Biochemist: A leucine on one of the target's loops lies nestled between helices of our 93-residue minibinder. The target is kinase-associated lipoprotein B from Brevibacillus.

Its sequence is: MSERSLQLGDIVTVRHRTGEYISEIIELTPSKALVKTLAVLTHPTQGDLHNLYETNVPLFHQRKAMAFLEKVYVPTAVLQPYSGEGVPSYPDSLQQALQKLEEQLRERGDEYANLALHQLTQLREEYFS

The starting binder is: MIEEIKKLIEKAIRSIAAGEDAEDDANEIARLLKRLSKSGLREIKEFLLEKRRQLIKKGLIPINPPQPGSRNASDYADFFSSLLQLIDRLIAQ

Here is the predicted structure of the unmutated complex.
């Protein structure tokens, strides 16, 4: 049971727009925190946030992983202490998270996966140009 | 209808600035875009590009490297990229 209060500078995991990250707390209030991205654990899912894996949606969203040191506001309640031994390098973590999502989509092999892989091809070029 | 779309874009940008979800507004914008002529689509494209330029000038979208005052940069980037891709597809039809 964790009884330790979160504080500025703590390393946490956070989920944001279906992506998951290792982040540092930069600002902290009872309800809201500002966190700074250190590594990517899970690359965001492509497409509609409320109708996952659907192709017939008003807009098929491209969803970029948060960049290194990018800051975002999140509810304080969703922060979890990070218990790993170290923080992986951002470039390695992004590559691994992206590769894992691409492999999952290739295994899925349906129309949704093709649309999502198209978005990830464009993002890969942007990330590693 | 052009002005309605522009107001929704501005509302979505304010939501993103507040750390809020702009998904419903983005979806409504997309539905309205599908009803525009190609000239209307080009007008909205220029409006989106101008709004993105303003956010870049303010340091709110520089993803690499992020500016110290920047917040929610990927949420802005996703909003613009998704809508601009849709517009380009609709013009190409």
């Amino acid at each position: 049971m964790s009884e330790r209060s979160l504080q500025l500078g703590d390393i946490v995991t956070v989920r944001h727009r279906t992506g998951e990250y290792i982040s540092e707390i930069i600002e902290l209030t009872p309800s809201k925190a500002l966190v700074k991205t250190l590594a990517v654990l899970t690359h965001p899912t492509q497409g509609d946030l409320h109708n996952l894996y659907e192709t017939n949606v008003p807009l098929f969203h491209q969803r970029k992983a948060m960049a290194f040191l990018e800051k975002v506001y999140v509810p304080t309640a969703v922060l979890q202490p990070y218990s790993g031994e170290g923080v992986p390098s951002y470039p390695d973590s992004l590559q691994q998270a992206l590769q894992k999502l691409e492999e999952q989509l290739r295994e899925r092999g349906d129309e949704y996966a093709n649309l999502a892989l198209h978005q990830l091809t464009q993002l890969r070029e942007e990330y590693f140009s | 209808m052009i002005e309605e779309i522009k107001k929704l874009i501005e509302k979505a940008i304010r939501s993103i600035a507040a750390g809020e979800d702009a998904e419903d507004d983005a979806n409504e914008i997309a539905r309205l875009l599908k009803r525009l002529s190609k000239s209307g689509l080009r007008e909205i494209k220029e409006f989106l590009l101008e709004k993105r330029r303003q956010l870049i000038k303010k340091g709110l979208i520089p993803i690499n490297p992020p500016q110290p005052g920047s917040r929610n940069a990927s949420d802005y980037a996703d909003f613009f990229s998704s809508l601009l891709q849709l517009i380009d597809r609709l013009i190409a039809q």

How should I read the comparisons?

Structural biologist: Every structure and every effect on binding here is computed, not measured. Each variant is compared with the template, meaning the best design so far.

Biochemist: What does D24L do in the binder's second helix?

Structural biologist: D24 only grazes target H50, and computed binding holds level with the substitution. Leucine grazes it too, so this position probably contributes little.

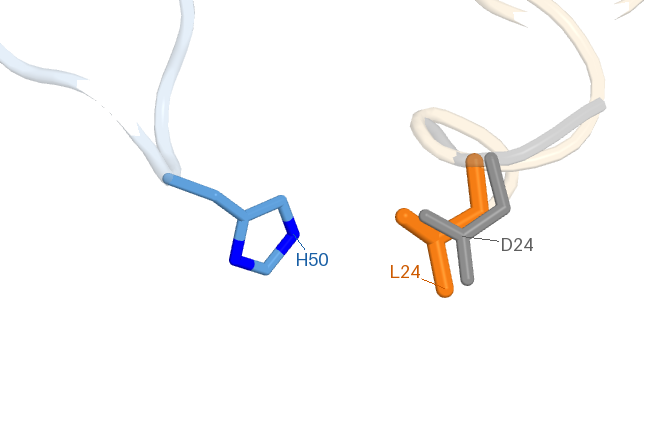
D24L beside target H50, with the old side chain gray, the new one orange and target residues blue. The close-ups each come from a single predicted structure, whose polar contacts are dashed; the text counts only contacts that most of the models share.

Biochemist: And A26F, in the same helix?

Structural biologist: A26 makes marginal contact with target L59 and H61. Computed binding goes down sharply, and the variant cannot be placed reliably on the target. There may be no room for a ring.

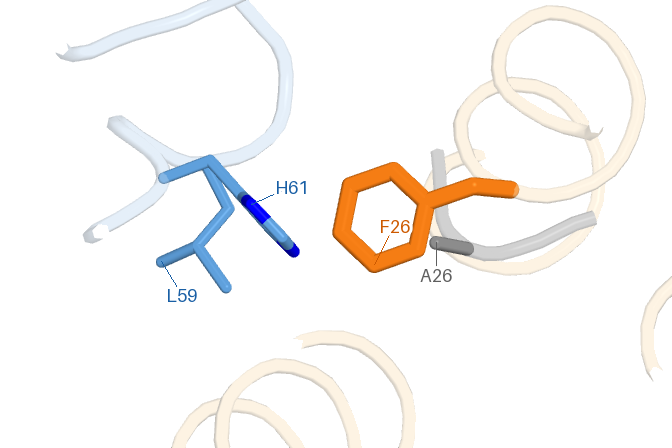
A26F with target L59 and H61.

Biochemist: What about N72E in the binder's long loop?

Structural biologist: N72 pairs its backbone with that of target K71 and hydrogen-bonds to the backbone of target Y73. Glutamate sends computed binding far down, leaving no trustworthy pose. Its side chain cannot donate a hydrogen bond as asparagine's can, which may matter here.

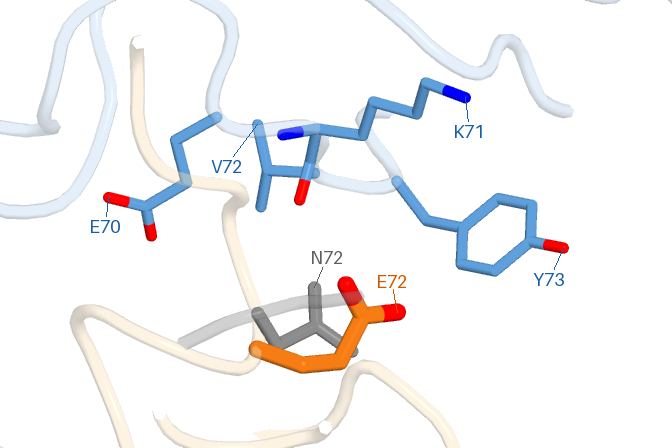
N72E laid onto the template's pose, with target E70, K71, V72 and Y73.

Biochemist: How does G19K fare?

Structural biologist: G19, in another binder loop, just brushes target R17. Computed binding drops steeply. The lysine lies against target Y73, while hydrogen bonds from binder E20 to target R17 and binder N27 to target D48 disappear. A positive charge near R17 is plausibly unwelcome.

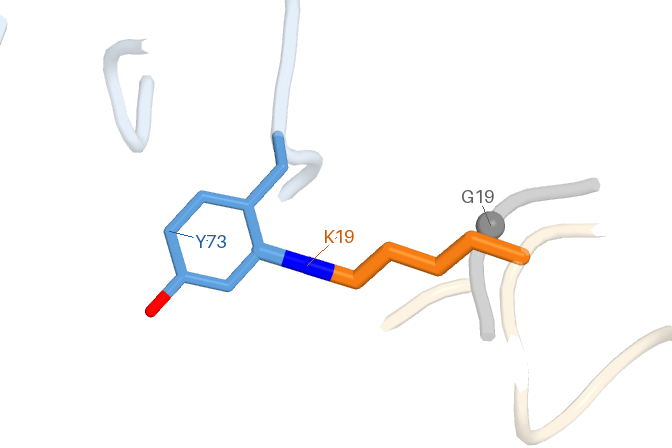
G19K with target Y73.

Biochemist: Back in the second helix, what happens with K34Y?

Structural biologist: K34 hydrogen-bonds to the backbone of target P58. Computed binding is about the same with tyrosine, which keeps that bond and rests against the proline. Some contacts from the binder's long loop vanish, perhaps offsetting the added packing.

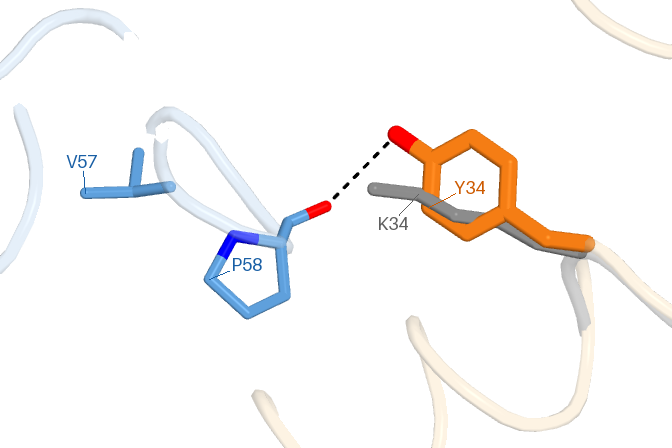
K34Y with target V57 and P58.

Biochemist: And N27S?

Structural biologist: N27 hydrogen-bonds to target D48 and H61 and touches P58. Computed binding hardly moves. Serine keeps only the proline contact, suggesting that those hydrogen bonds are dispensable.

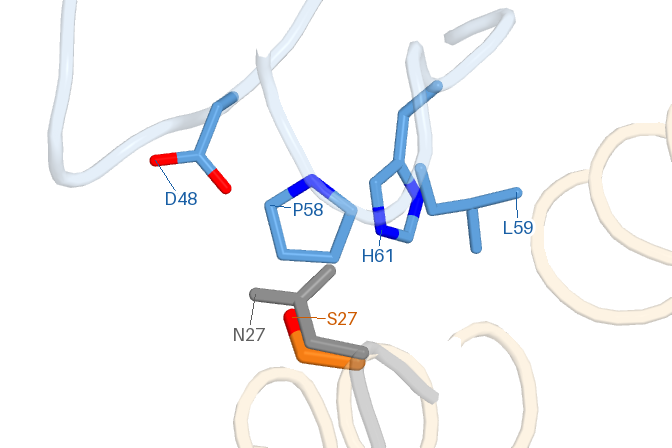
N27S with target D48, P58, L59 and H61.

Biochemist: In the binder's fourth helix, what does D78H do?

Structural biologist: D78 sits against target Q62 and R63 and hydrogen-bonds to the backbone of K64. With histidine, computed binding goes down. The packing survives but the hydrogen bond does not, and some long-loop contacts also go. Losing an acid beside the target's basic residues is a likely cost.

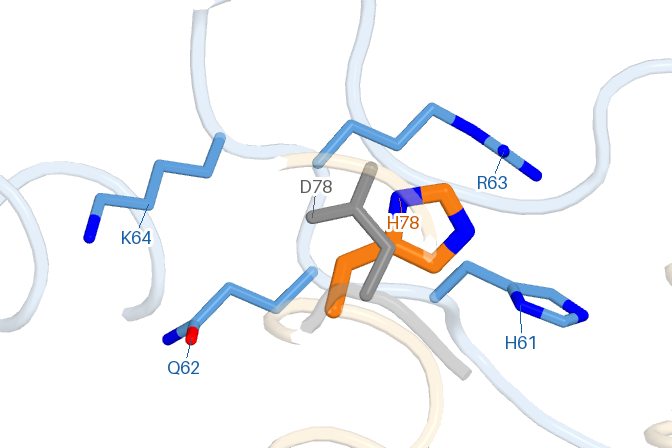
D78H with target H61, Q62, R63 and K64.

Biochemist: And D78L?

Structural biologist: This replaces the same aspartate, lying along target Q62 to K64. Computed binding falls a long way, and no dependable pose emerges. Leucine offers neither charge nor side-chain hydrogen bonding, which fits a need for polar chemistry here.

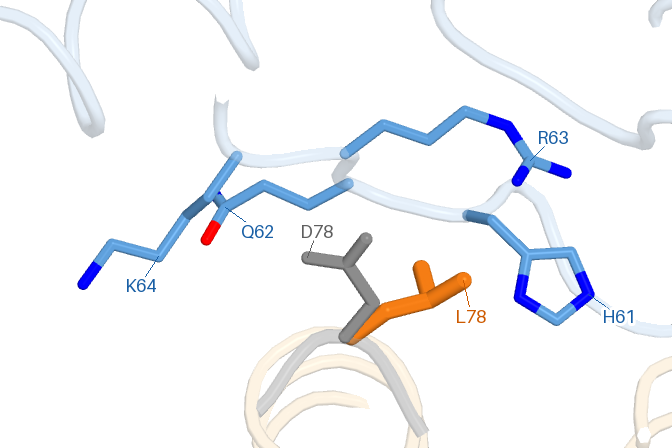
D78L with target H61, Q62, R63 and K64.

Biochemist: What about K34L?

Structural biologist: Again the lysine that bonds to the backbone of target P58 is replaced, and computed binding goes down. Leucine finds no lasting contact. Since tyrosine keeps the bond and is tolerated, the position seems to need a long hydrogen-bond donor rather than a charge.

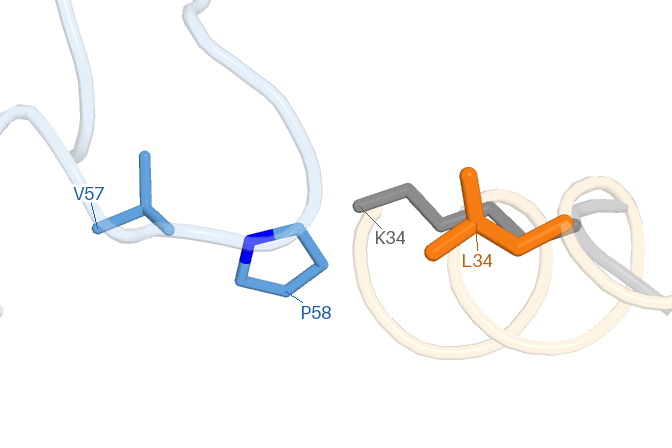
K34L with target V57 and P58.

Biochemist: How does L83A compare?

Structural biologist: L83, in the fourth helix, presses on target L59, the leucine you began with. The substitution brings computed binding down heavily. Alanine makes no stable contact, and binder N27 loses its bond to target H61. The shorter side chain probably leaves a gap in the hydrophobic cover around L59.

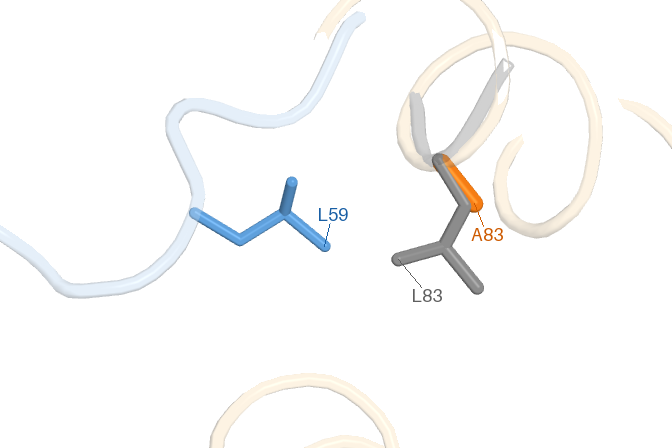
L83A with target L59.

Biochemist: And S81A, nearby?

Structural biologist: S81 scarcely reaches target Q62. Computed binding is essentially unchanged, and alanine is just as peripheral, so the hydroxyl appears to add little in this template.

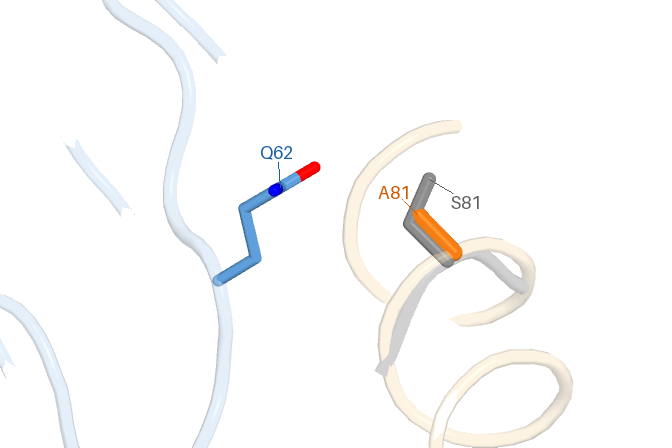
S81A with target Q62.

Biochemist: What comes of L86I?

Structural biologist: L86 also rests on target L59. There is a large fall in computed binding. Isoleucine still touches L59, and the contacts do not explain the result: binder N27 loses its bond to target H61, but N27S tolerates that. Branching closer to the backbone may fit this helix or its packing poorly.

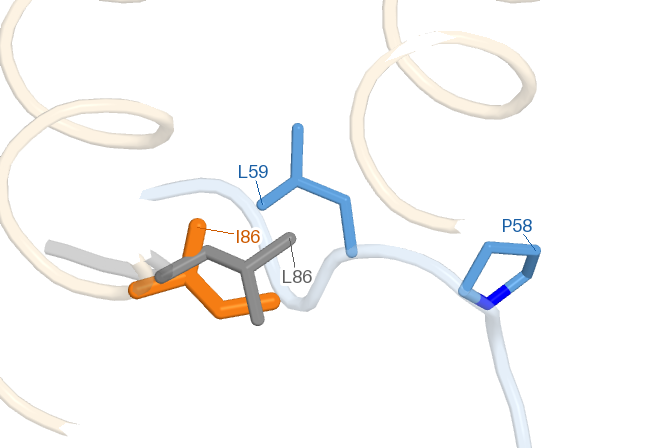
L86I with target P58 and L59.

Biochemist: What about S82W?

Structural biologist: S82 touches target L59 and hydrogen-bonds to the backbone of Q62. Tryptophan takes computed binding down. It lies against target L59 and H61 and bonds to the L59 backbone instead, while binder E23 and N27 lose contacts with H61. Its bulk may displace the neighbouring helix.

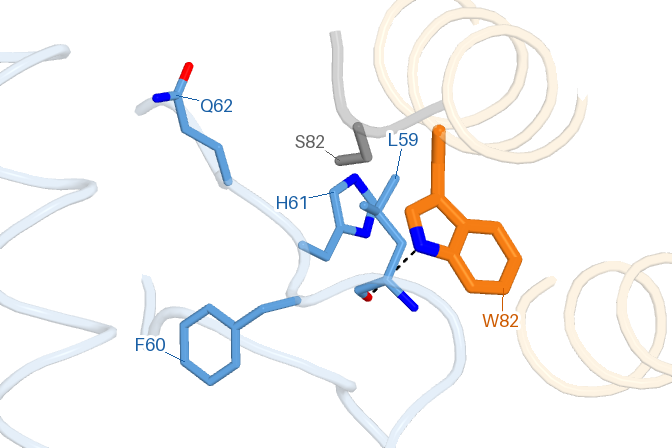
S82W with target L59, F60, H61 and Q62.

Biochemist: How does G19D fare?

Structural biologist: This is the glycine that brushes target R17. Computed binding goes up, and the variant replaces the starting design as the template. Aspartate rests on target Y73, and in the long loop binder P68 meets target L69 while binder G69 pairs backbones with target F68. Lysine also reaches Y73, and both variants lose the E20 and N27 bonds I mentioned, so charge is the likelier distinction. An acid should suit the neighbourhood of target R17.

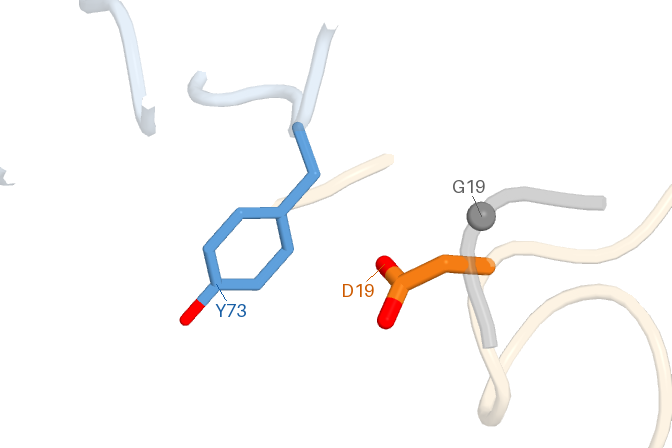
G19D with target Y73.

Biochemist: And P65Y, in the long loop?

Structural biologist: P65 has no persistent contact with the target. Computed binding rises, so P65Y joins G19D in the template. Tyrosine lies against target K64, A67, E126 and Y127 and hydrogen-bonds to the backbones of A65 and A67. Next door, binder P66 gains a backbone bond to target F68 and contacts with target A67 and Y90. A ring with a polar tip seems to fill unused space and anchor the loop.

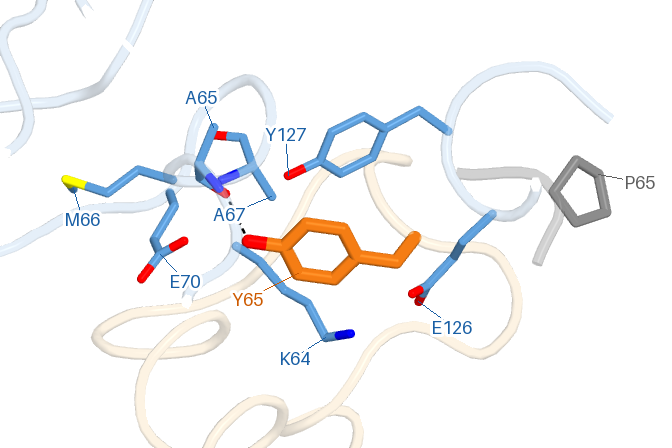
P65Y, with the old binder laid onto the new pose, beside target K64 to A67, E70, E126 and Y127.

Biochemist: What does R71Y do?

Structural biologist: In this template, binder R71 leans on target K71 and Y73. Computed binding stays about level, so the template keeps arginine. Tyrosine touches target L34 and K71, and binder S70 gains a backbone bond to that lysine. It looks like an even trade.

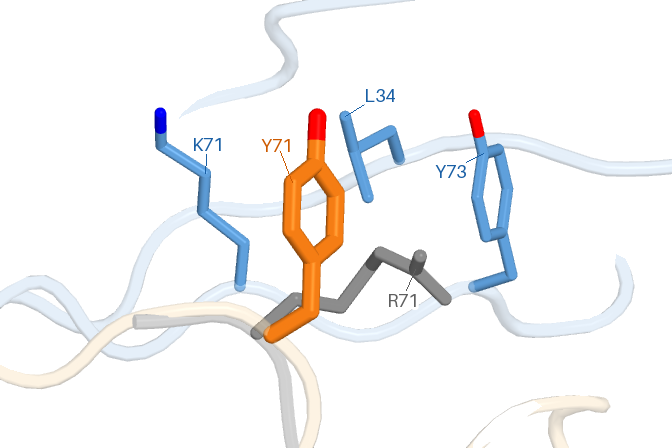
R71Y with target L34, K71 and Y73.

Biochemist: And Y65I?

Structural biologist: Y65 bridges the target loop around A67 and the helix carrying E126 and Y127. Computed binding goes down with isoleucine, which touches only Y127. The tyrosine's hydrogen bonds are gone, as is the one from binder P66 to target F68. Hydrophobicity alone apparently cannot replace its reach and polarity.

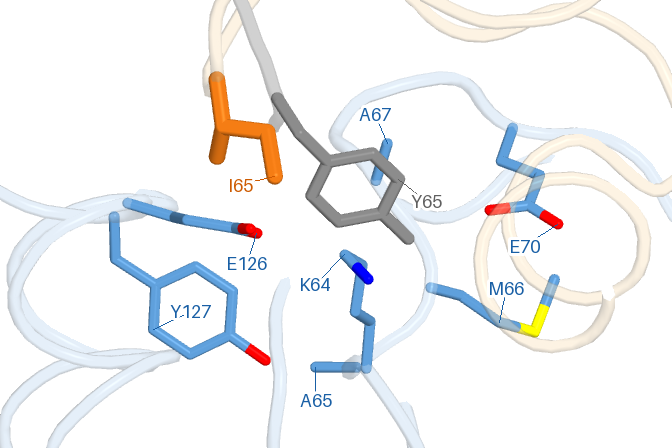
Y65I with target K64 to A67, E70, E126 and Y127.

Biochemist: Which design comes out best overall?

Structural biologist: The one carrying G19D and P65Y. Its computed binding is far above that of the start, and its interface is predicted with confidence.

Its sequence is: MIEEIKKLIEKAIRSIAADEDAEDDANEIARLLKRLSKSGLREIKEFLLEKRRQLIKKGLIPINYPQPGSRNASDYADFFSSLLQLIDRLIAQ

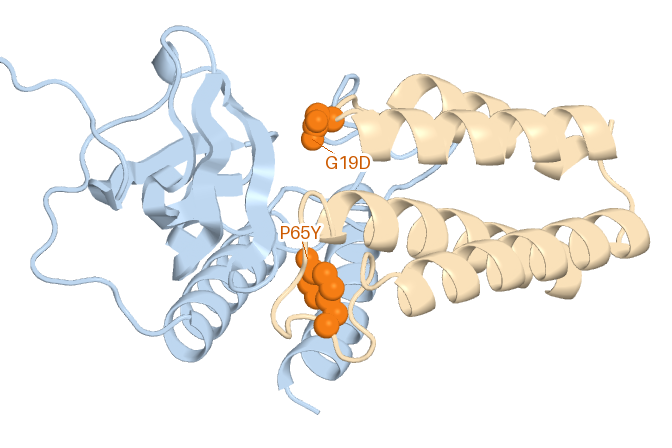
The whole final complex, with the target pale blue, the binder pale orange and the G19D and P65Y side chains as orange spheres.

Biochemist: So what does this target want from a binder?

Structural biologist: The predictions favor a close hydrophobic fit around target L59, with leucines at binder positions 83 and 86 and small residues at 26 and 82. They also favor side chains that hydrogen-bond to the target's backbone: lysine or tyrosine at 34, asparagine at 72 and aspartate at 78. Tyrosine at 65 combines such bonding with broad packing, and an acid is preferred at 19, near target R17 and Y73.

Binder positions 24, 27, 71 and 81 tolerate the substitutions tried. For predicted binding, the things to avoid are a positive charge at 19, large rings at 26 or 82, shortening L83, shifting the branch of L86, and trading the hydrogen-bonding side chains at 34, 65 or 78 for purely aliphatic ones.